# A minibinder against a bacterial CHRD domain-containing protein

Target, possibly a single domain of the full protein: MKLGHKPLSFLTTTVFAAFLLISATSQAQIETYRARLSPMPTTPQTVTTITGEGEVLLTLNGHTLSIQGKFEGMSSVATMAHIHNGPPAQPGPVIHQLGVSSASAGEINAELELTDQQITALRNNSLYIQIHSGNNPPGELRGWIFARN

Starting binder, 92 residues: MRTKKYSDEDYILIVGKDDDYIDANLLDNKIEIALFVIIFRNGTIRAGFYNGNSEDISPEEKEKIKKERKEIYLKYIKKKLGDIKDYFKKDD

Structure prediction before any mutation:
Amino acid sequence: MKLGHKPLSFLTTTVFAAFLLISATSQAQIETYRARLSPMPTTPQTVTTITGEGEVLLTLNGHTLSIQGKFEGMSSVATMAHIHNGPPAQPGPVIHQLGVSSASAGEINAELELTDQQITALRNNSLYIQIHSGNNPPGELRGWIFARN
Amino acid sequence: MRTKKYSDEDYILIVGKDDDYIDANLLDNKIEIALFVIIFRNGTIRAGFYNGNSEDISPEEKEKIKKERKEIYLKYIKKKLGDIKDYFKKDD
Repeated sequence: MKLGHKPLSFLTTTVFAAFLLISATSQAQIETYRARLSPMPTTPQTVTTITGEGEVLLTLNGHTLSIQGKFEGMSSVATMAHIHNGPPAQPGPVIHQLGVSSASAGEINAELELTDQQITALRNNSLYIQIHSGNNPPGELRGWIFARN
Repeated sequence: MRTKKYSDEDYILIVGKDDDYIDANLLDNKIEIALFVIIFRNGTIRAGFYNGNSEDISPEEKEKIKKERKEIYLKYIKKKLGDIKDYFKKDD
């Protein structure tokens, strides 16, 4: 009753069905962010020595955060730069290291892959940038990251 | 970008100016706590405390101090800045 009638199944390899779902994928929205770097942290021990300023521009494309910035006028050479996770004006842990010129004036740069949680933090203004220096190992310049409108 | 420092017996204030906002970092010299403030062109304010060295103060006491001091510090900052519209105009 069954066996000899099947042969037809072998033709169904017509997988040439080119249903090209040409999805018009929505274009990825590029989000732009900025941080102004100011002397921080402000403590009785640091307030007379911390100095300088900076500006950092950030572009989020998908999970990739591209970072380009500059700073000047620090009291000593930069030793490290980081992104920290903390609400505005509240310090938090390091989540990423950044490239930084070993100088009292120079550049900051990175290309980073963010987790979903880190993207949420970015969009909630809960990431900040900090530059450390020889004179101020806990930090000299800091700035929270806000969206550019 | 421009940074200005103000100091007196009670406070040290560092102000940064930008096209989009003003940031202000106030240190209370007597109780050694700091307020960080961002003032946007539209007058919106974001503020938060930074506790640089107050490990001896309980979380509850810190919250009490923050509630009692925040408006005092904001008033001082606003007094030093004057009208924020004039502040932004000077940089145009």

The site combines target strands bearing Arg34, Arg36, Glu53 and Trp144 with loops that include Met40 to Ile50, Pro88 to Pro91, and Phe146. The binder meets it with a five-stranded surface and nearby loops. All structures and effects on binding here are computed, and none has been tested experimentally. Each round makes replacements in the running best, initially the starting binder.

## The N-terminus and the rims of the site

Round 1 makes M1Q. The binder's Met1 rests against target Arg36 and Glu53. With this replacement, predicted association is strongly disfavored relative to the running best. No reliable pose emerges, so the reason is uncertain, but a polar amide may substitute poorly for methionine's greasy chain.

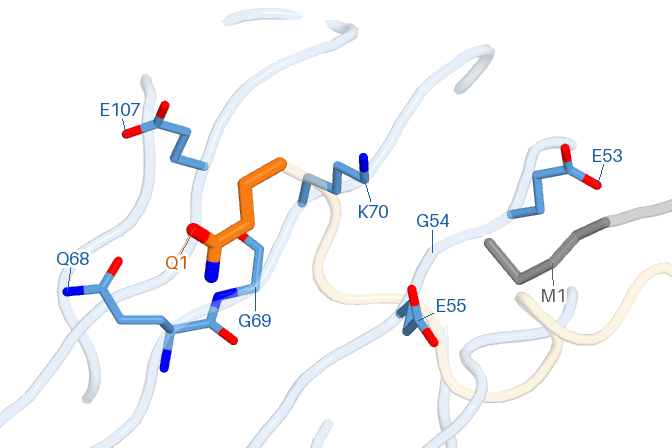
M1Q overlaid on the earlier pose near target Glu53, Gly54 and Glu55, with the old side chain gray, the new one orange and target residues blue. The close-ups each come from a single predicted structure, whose polar contacts are dashed; a bond that most other predictions lack is treated as absent in the text.

Round 2 combines I22P and E32K. In the binder, Ile22 grazes target Arg36 and Glu32 lies against target Pro44. Predicted binding is much worse than that of the running best, and the model cannot settle on a placement. Proline lacks the backbone NH used in strand pairing and could disturb strand 3, but the charge reversal may also contribute.

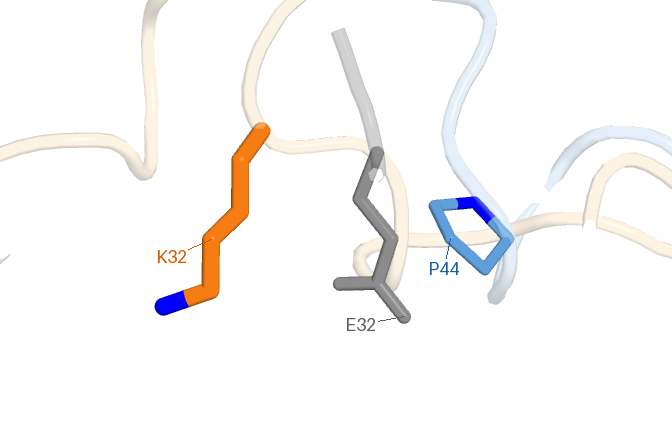
E32K overlaid on the earlier pose beside target Pro44.

Round 3 makes D18E. Binder Asp18, in a loop, forms a salt bridge with target Arg34 and leans on Arg36. The replacement seems to leave predicted affinity intact, and the running best keeps Asp18. Glutamate preserves both contacts, suggesting that the loop accommodates either length of acid. Target Arg36 gains a hydrogen bond from binder Thr3 and loses one from the Gly16 backbone.

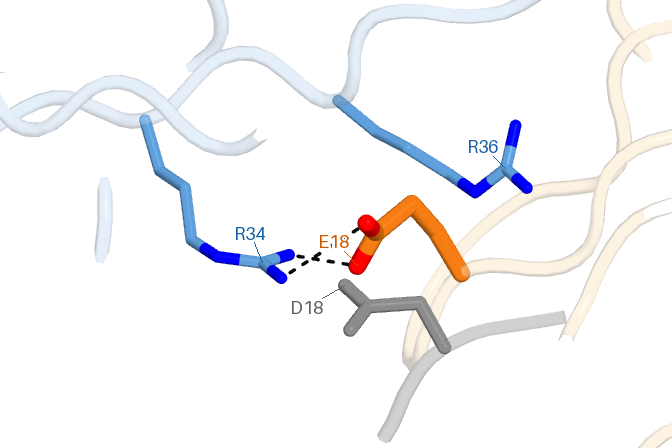
D18E with target Arg34 and Arg36.

Round 4 pairs Y21D with Y50I. Binder Tyr21 lies along target Arg36 and makes backbone hydrogen bonds with it, while binder Tyr50 contacts target Pro41 and Pro91. The prediction: a much worse binder, with no dependable pose. Both replacements remove broad rings suited to arginine and proline surfaces, and their effects cannot be separated.

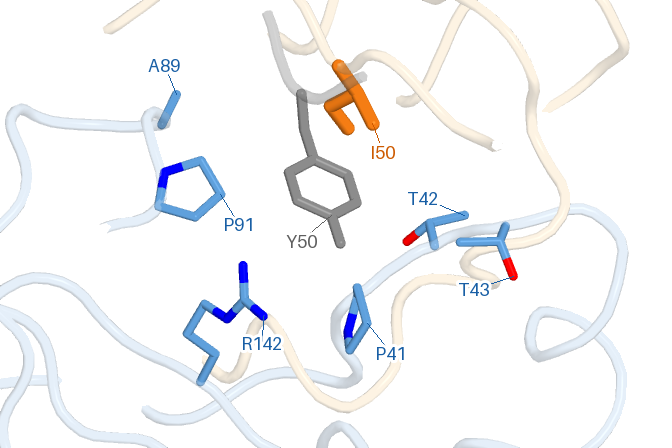
Y50I overlaid on the earlier pose near target Pro41, Thr42 and Pro91.

Round 5 makes M1R, at the binder methionine beside target Arg36 and Glu53. After it, the binder is expected to show a large loss in affinity. Its position on the target is unresolved. Arginine could in principle pair with Glu53, but the result for glutamine suggests a shared cause, the loss of a nonpolar side chain.

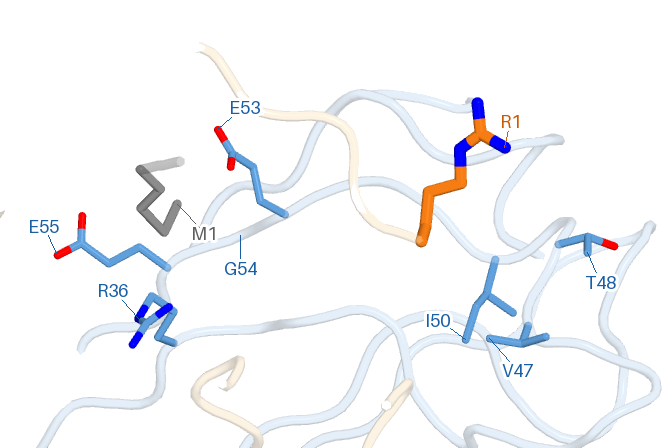
M1R overlaid on the earlier pose near target Arg36, Ile50 and Glu53.

## Strands 2 and 3, along target Arg36 to Val47

Round 6 makes G16S in binder strand 2, where Gly16 forms a backbone hydrogen bond with target Arg36. Modeled association is strongly favored over the running best, and G16S is carried forward. Serine only brushes target Arg36, Ser38 and Pro39, and the hydrogen bond is gone, so these contacts do not explain the gain. Replacing a flexible glycine may steady the strand.

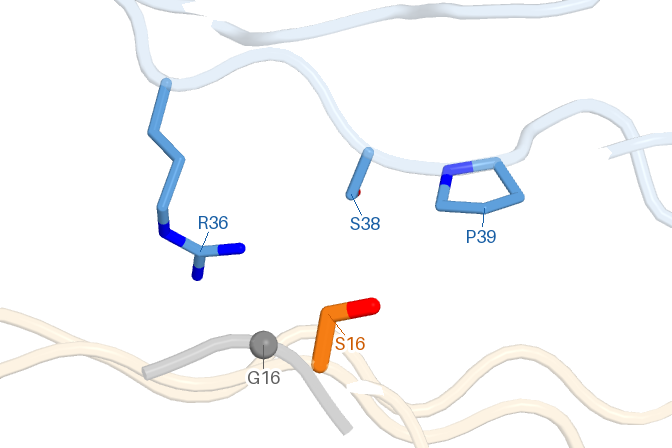
G16S with target Arg36, Ser38 and Pro39.

Round 7 makes N25V. In the new running best, binder Asn25 sits against target Met40 and Thr42. Computed binding is worse after the replacement. Valine touches target Pro41 instead, and binder Tyr50 picks up Thr42. A branched, nonpolar side chain may fit less well beside this loop's exposed polar groups.

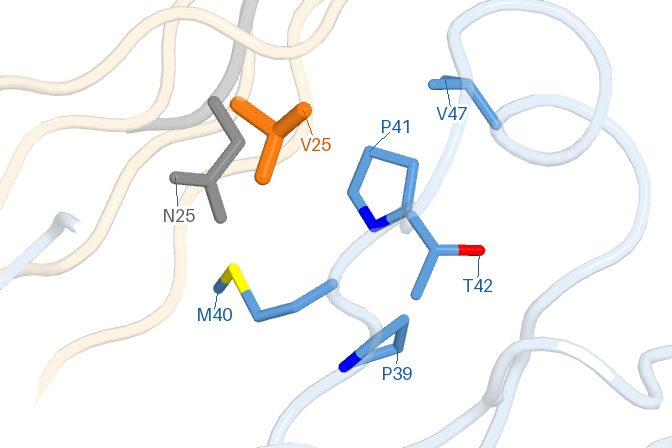
N25V with target Met40, Pro41 and Thr42.

Round 8 makes Y21L. Binder Tyr21 now contacts both target Arg36 and Phe146, and its backbone hydrogen-bonds to Arg36. The replacement seems to diminish predicted affinity sharply. Leucine still touches Arg36 but loses Phe146 and the hydrogen bond, and new target contacts from binder Lys5 and Tyr50 do not compensate. Hydrophobicity alone appears insufficient here.

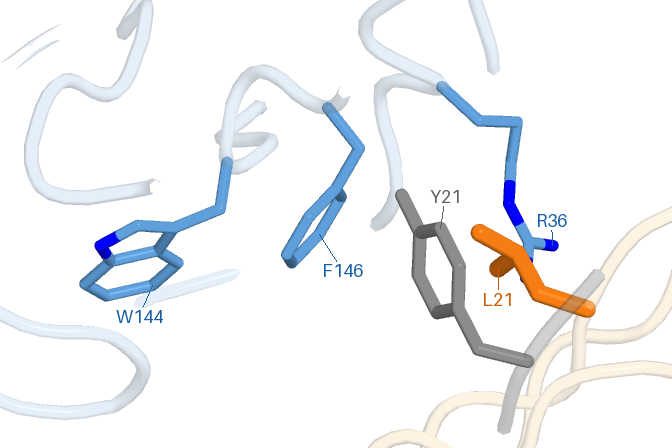
Y21L with target Arg36, Trp144 and Phe146.

Round 9 makes Y21K, replacing the same ring between target Arg36 and Phe146. The prediction: a worse binder. Lysine reaches Phe146 but gives up Arg36, and binder Asp20 and Asp23 lose their salt bridges to target Arg34 and Arg36, respectively. Positive charge may disturb this arginine-rich patch. Leucine and lysine each keep only one side of the contact, suggesting that tyrosine's value lies in spanning both.

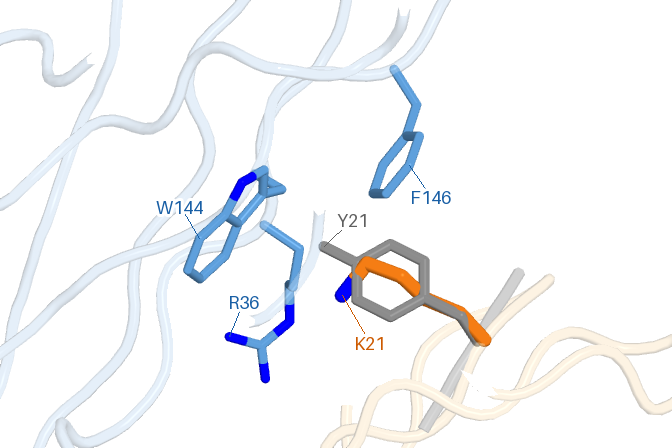
Y21K with target Arg36, Trp144 and Phe146.

Round 10 combines I12L and L26H. Binder Ile12 meets target Val47, while binder Leu26 only skims target Thr42. After these replacements, the binder is expected to lose much of its affinity. No credible pose is available to explain why. Leu26 may support the binder's own fold, though a contribution from I12L cannot be excluded.

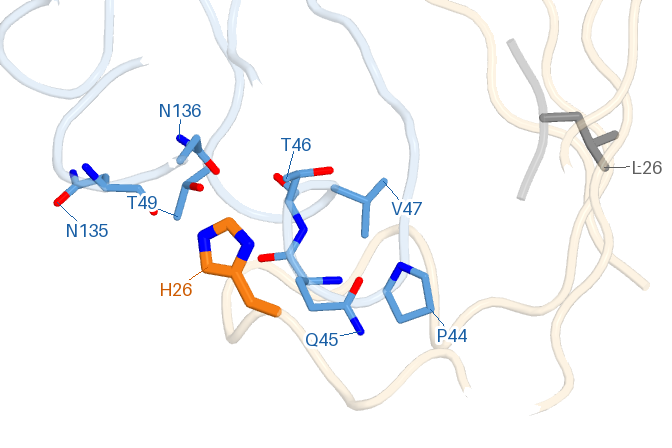
L26H overlaid on the earlier pose near target Pro44, Gln45 and Val47.

Round 11 pairs M1F with Y21A. Binder Met1 lies against target Arg36 and Glu53, and binder Tyr21 spans target Arg36 and Phe146. Predicted association is heavily disfavored, and the binding arrangement is undetermined. Losing the tyrosine ring could be enough, so this round does not establish whether position 1 tolerates phenylalanine.

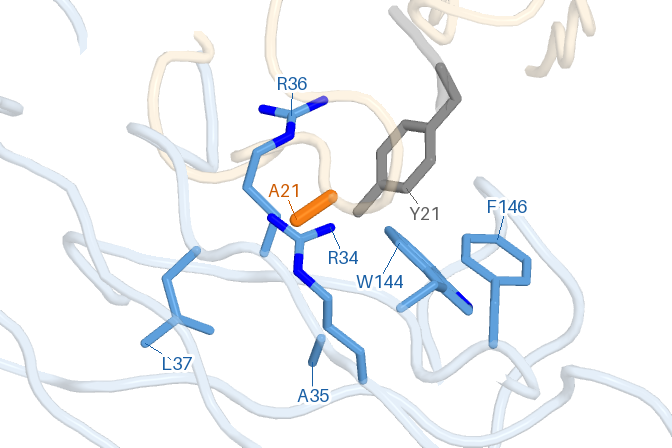
Y21A overlaid on the earlier pose near target Arg36, Trp144 and Phe146.

## Strands 4 and 5, facing the target's Thr42 and Ala89 loops

Round 12 combines I14L and F36E. Binder Ile14 contacts target Thr42 and Ile50, and binder Phe36 covers target Pro41, Ala89 and Pro91. Predicted binding is better than that of the running best, and both replacements join G16S.

Leu14 nestles against target Val47 and Ile50. Glu36 touches target Met40, hydrogen-bonds to the backbone and side chain of Thr42, and forms a salt bridge with Arg142. These partners plausibly offset the cost of bringing a charge into the interface, although neither replacement can take sole credit. Binder Asp18 and Asp20 lose salt bridges to target Arg36 and Arg34, respectively, while the Met1 backbone gains a hydrogen bond to Arg36.

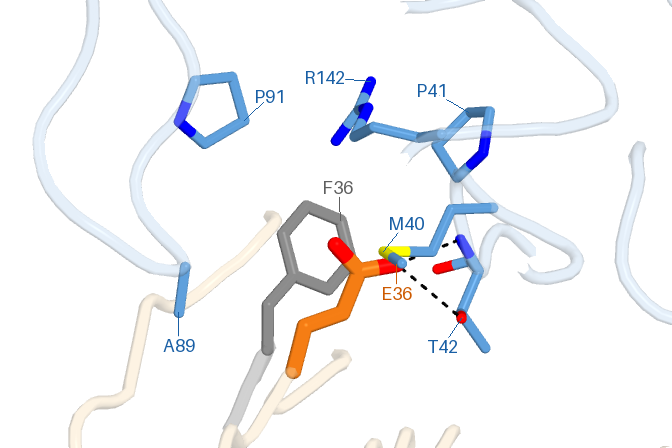
F36E with target Met40, Thr42 and Arg142.

Round 13 pairs A47M with G48L in binder strand 5, where both original residues lightly touch target Ala89 and Gln90. Together they seem to reduce modeled affinity greatly. Leu48 presses against target Ala89 and Pro91, while Met47 hardly reaches Ala89. Binder Leu14 loses target Val47 and binder Ala34 loses target Thr42, so the added bulk may shift the binder away from useful contacts.

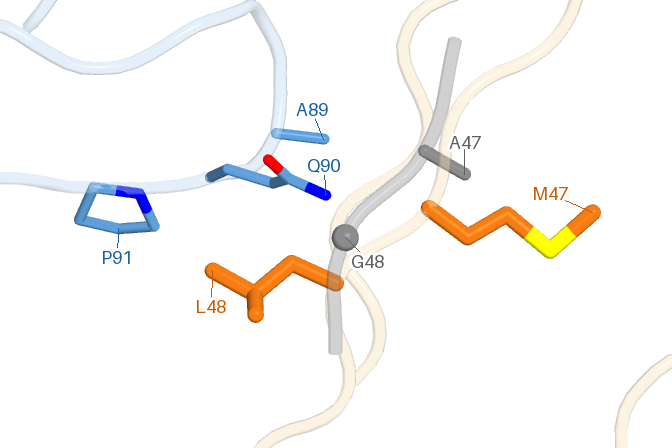
G48L and A47M with target Ala89, Gln90 and Pro91.

Round 14 combines L26K and Y50N. Binder Leu26 is in marginal contact with target Thr42, and binder Tyr50 now rests on target Thr43. The prediction: a much worse binder. The pose changes, leaving Lys26 without a lasting target contact, while Asn50 touches Thr42 and hydrogen-bonds to its backbone. Losing either a fold-supporting leucine or the tyrosine ring could explain the rearrangement.

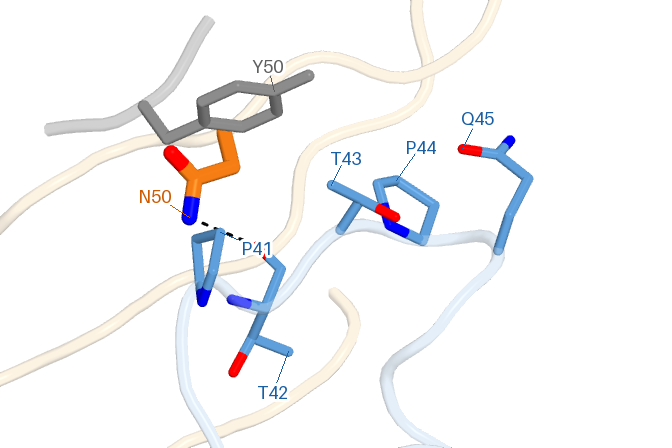
Y50N with target Pro41, Thr42 and Thr43.

Round 15 makes I38K in strand 4. Binder Ile38 fits against target Pro88, Ala89 and Trp144. After the replacement, a large drop in affinity is expected. Lysine retains only Trp144, and binder Met1 and Tyr21 lose hydrogen bonds to target Arg36, although Asp18 regains its salt bridge there. This nonpolar patch probably suits a compact hydrocarbon better than a long, charged chain.

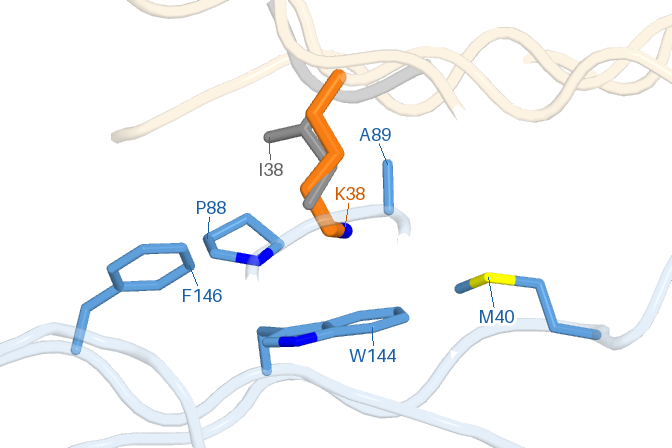
I38K with target Pro88, Ala89 and Trp144.

## Contacts with target Met40 and Val47

Round 16 pairs I12T with N25H. Binder Ile12 touches target Val47, and binder Asn25 touches target Met40 and Thr42. Predicted association is on par with the running best, which stays unchanged. Thr12, branched like isoleucine, keeps Val47, while His25 keeps Met40 and trades Thr42 for Pro41. Added target contacts from binder Glu36 may balance hydrogen bonds lost by binder Tyr21 and Asp23.

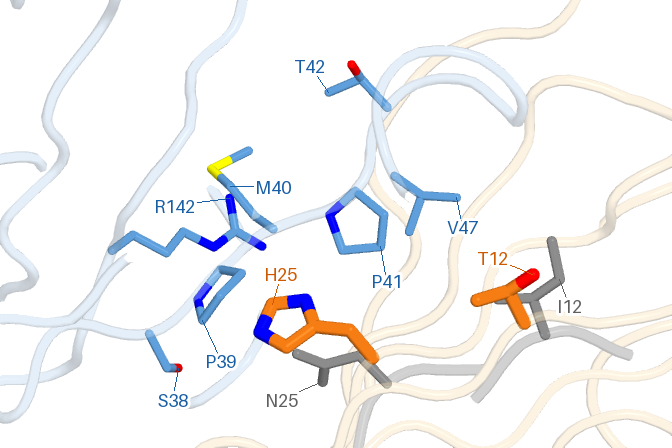
N25H and I12T with target Met40, Pro41 and Val47.

## What this target wants from a binder

The best design overall carries I14L, G16S and F36E. It is predicted to bind far better than the starting binder, with a well-defined modeled interface.

Its sequence: MRTKKYSDEDYILLVSKDDDYIDANLLDNKIEIALEVIIFRNGTIRAGFYNGNSEDISPEEKEKIKKERKEIYLKYIKKKLGDIKDYFKKDD

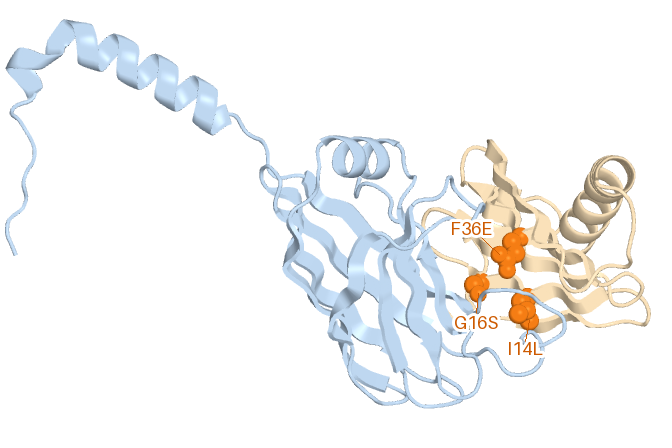
The final complex, with the target pale blue, the binder pale orange and side chains that differ from the start as orange spheres.

Along the target's strands, the predictions favor methionine over glutamine or arginine at binder position 1, serine over glycine at 16, and either acid at 18 to pair with target Arg34. They favor tyrosine at 21, where it reaches both target Arg36 and Phe146.

Against the target's loops, they favor nonpolar Leu14 beside target Val47 and Ile50, together with Glu36 to engage target Thr42 and Arg142. Binder position 38 appears to need a hydrophobic side chain for target Pro88, Ala89 and Trp144. Position 25 does better with asparagine than valine, and histidine there is tolerated alongside threonine at 12.

The predictions argue against lysine at binder positions 21 and 38, leucine at 21, and enlarging 47 and 48 together. Keeping Ile22, Leu26, Glu32 and Tyr50 is also prudent, though the evidence for each comes only from paired replacements.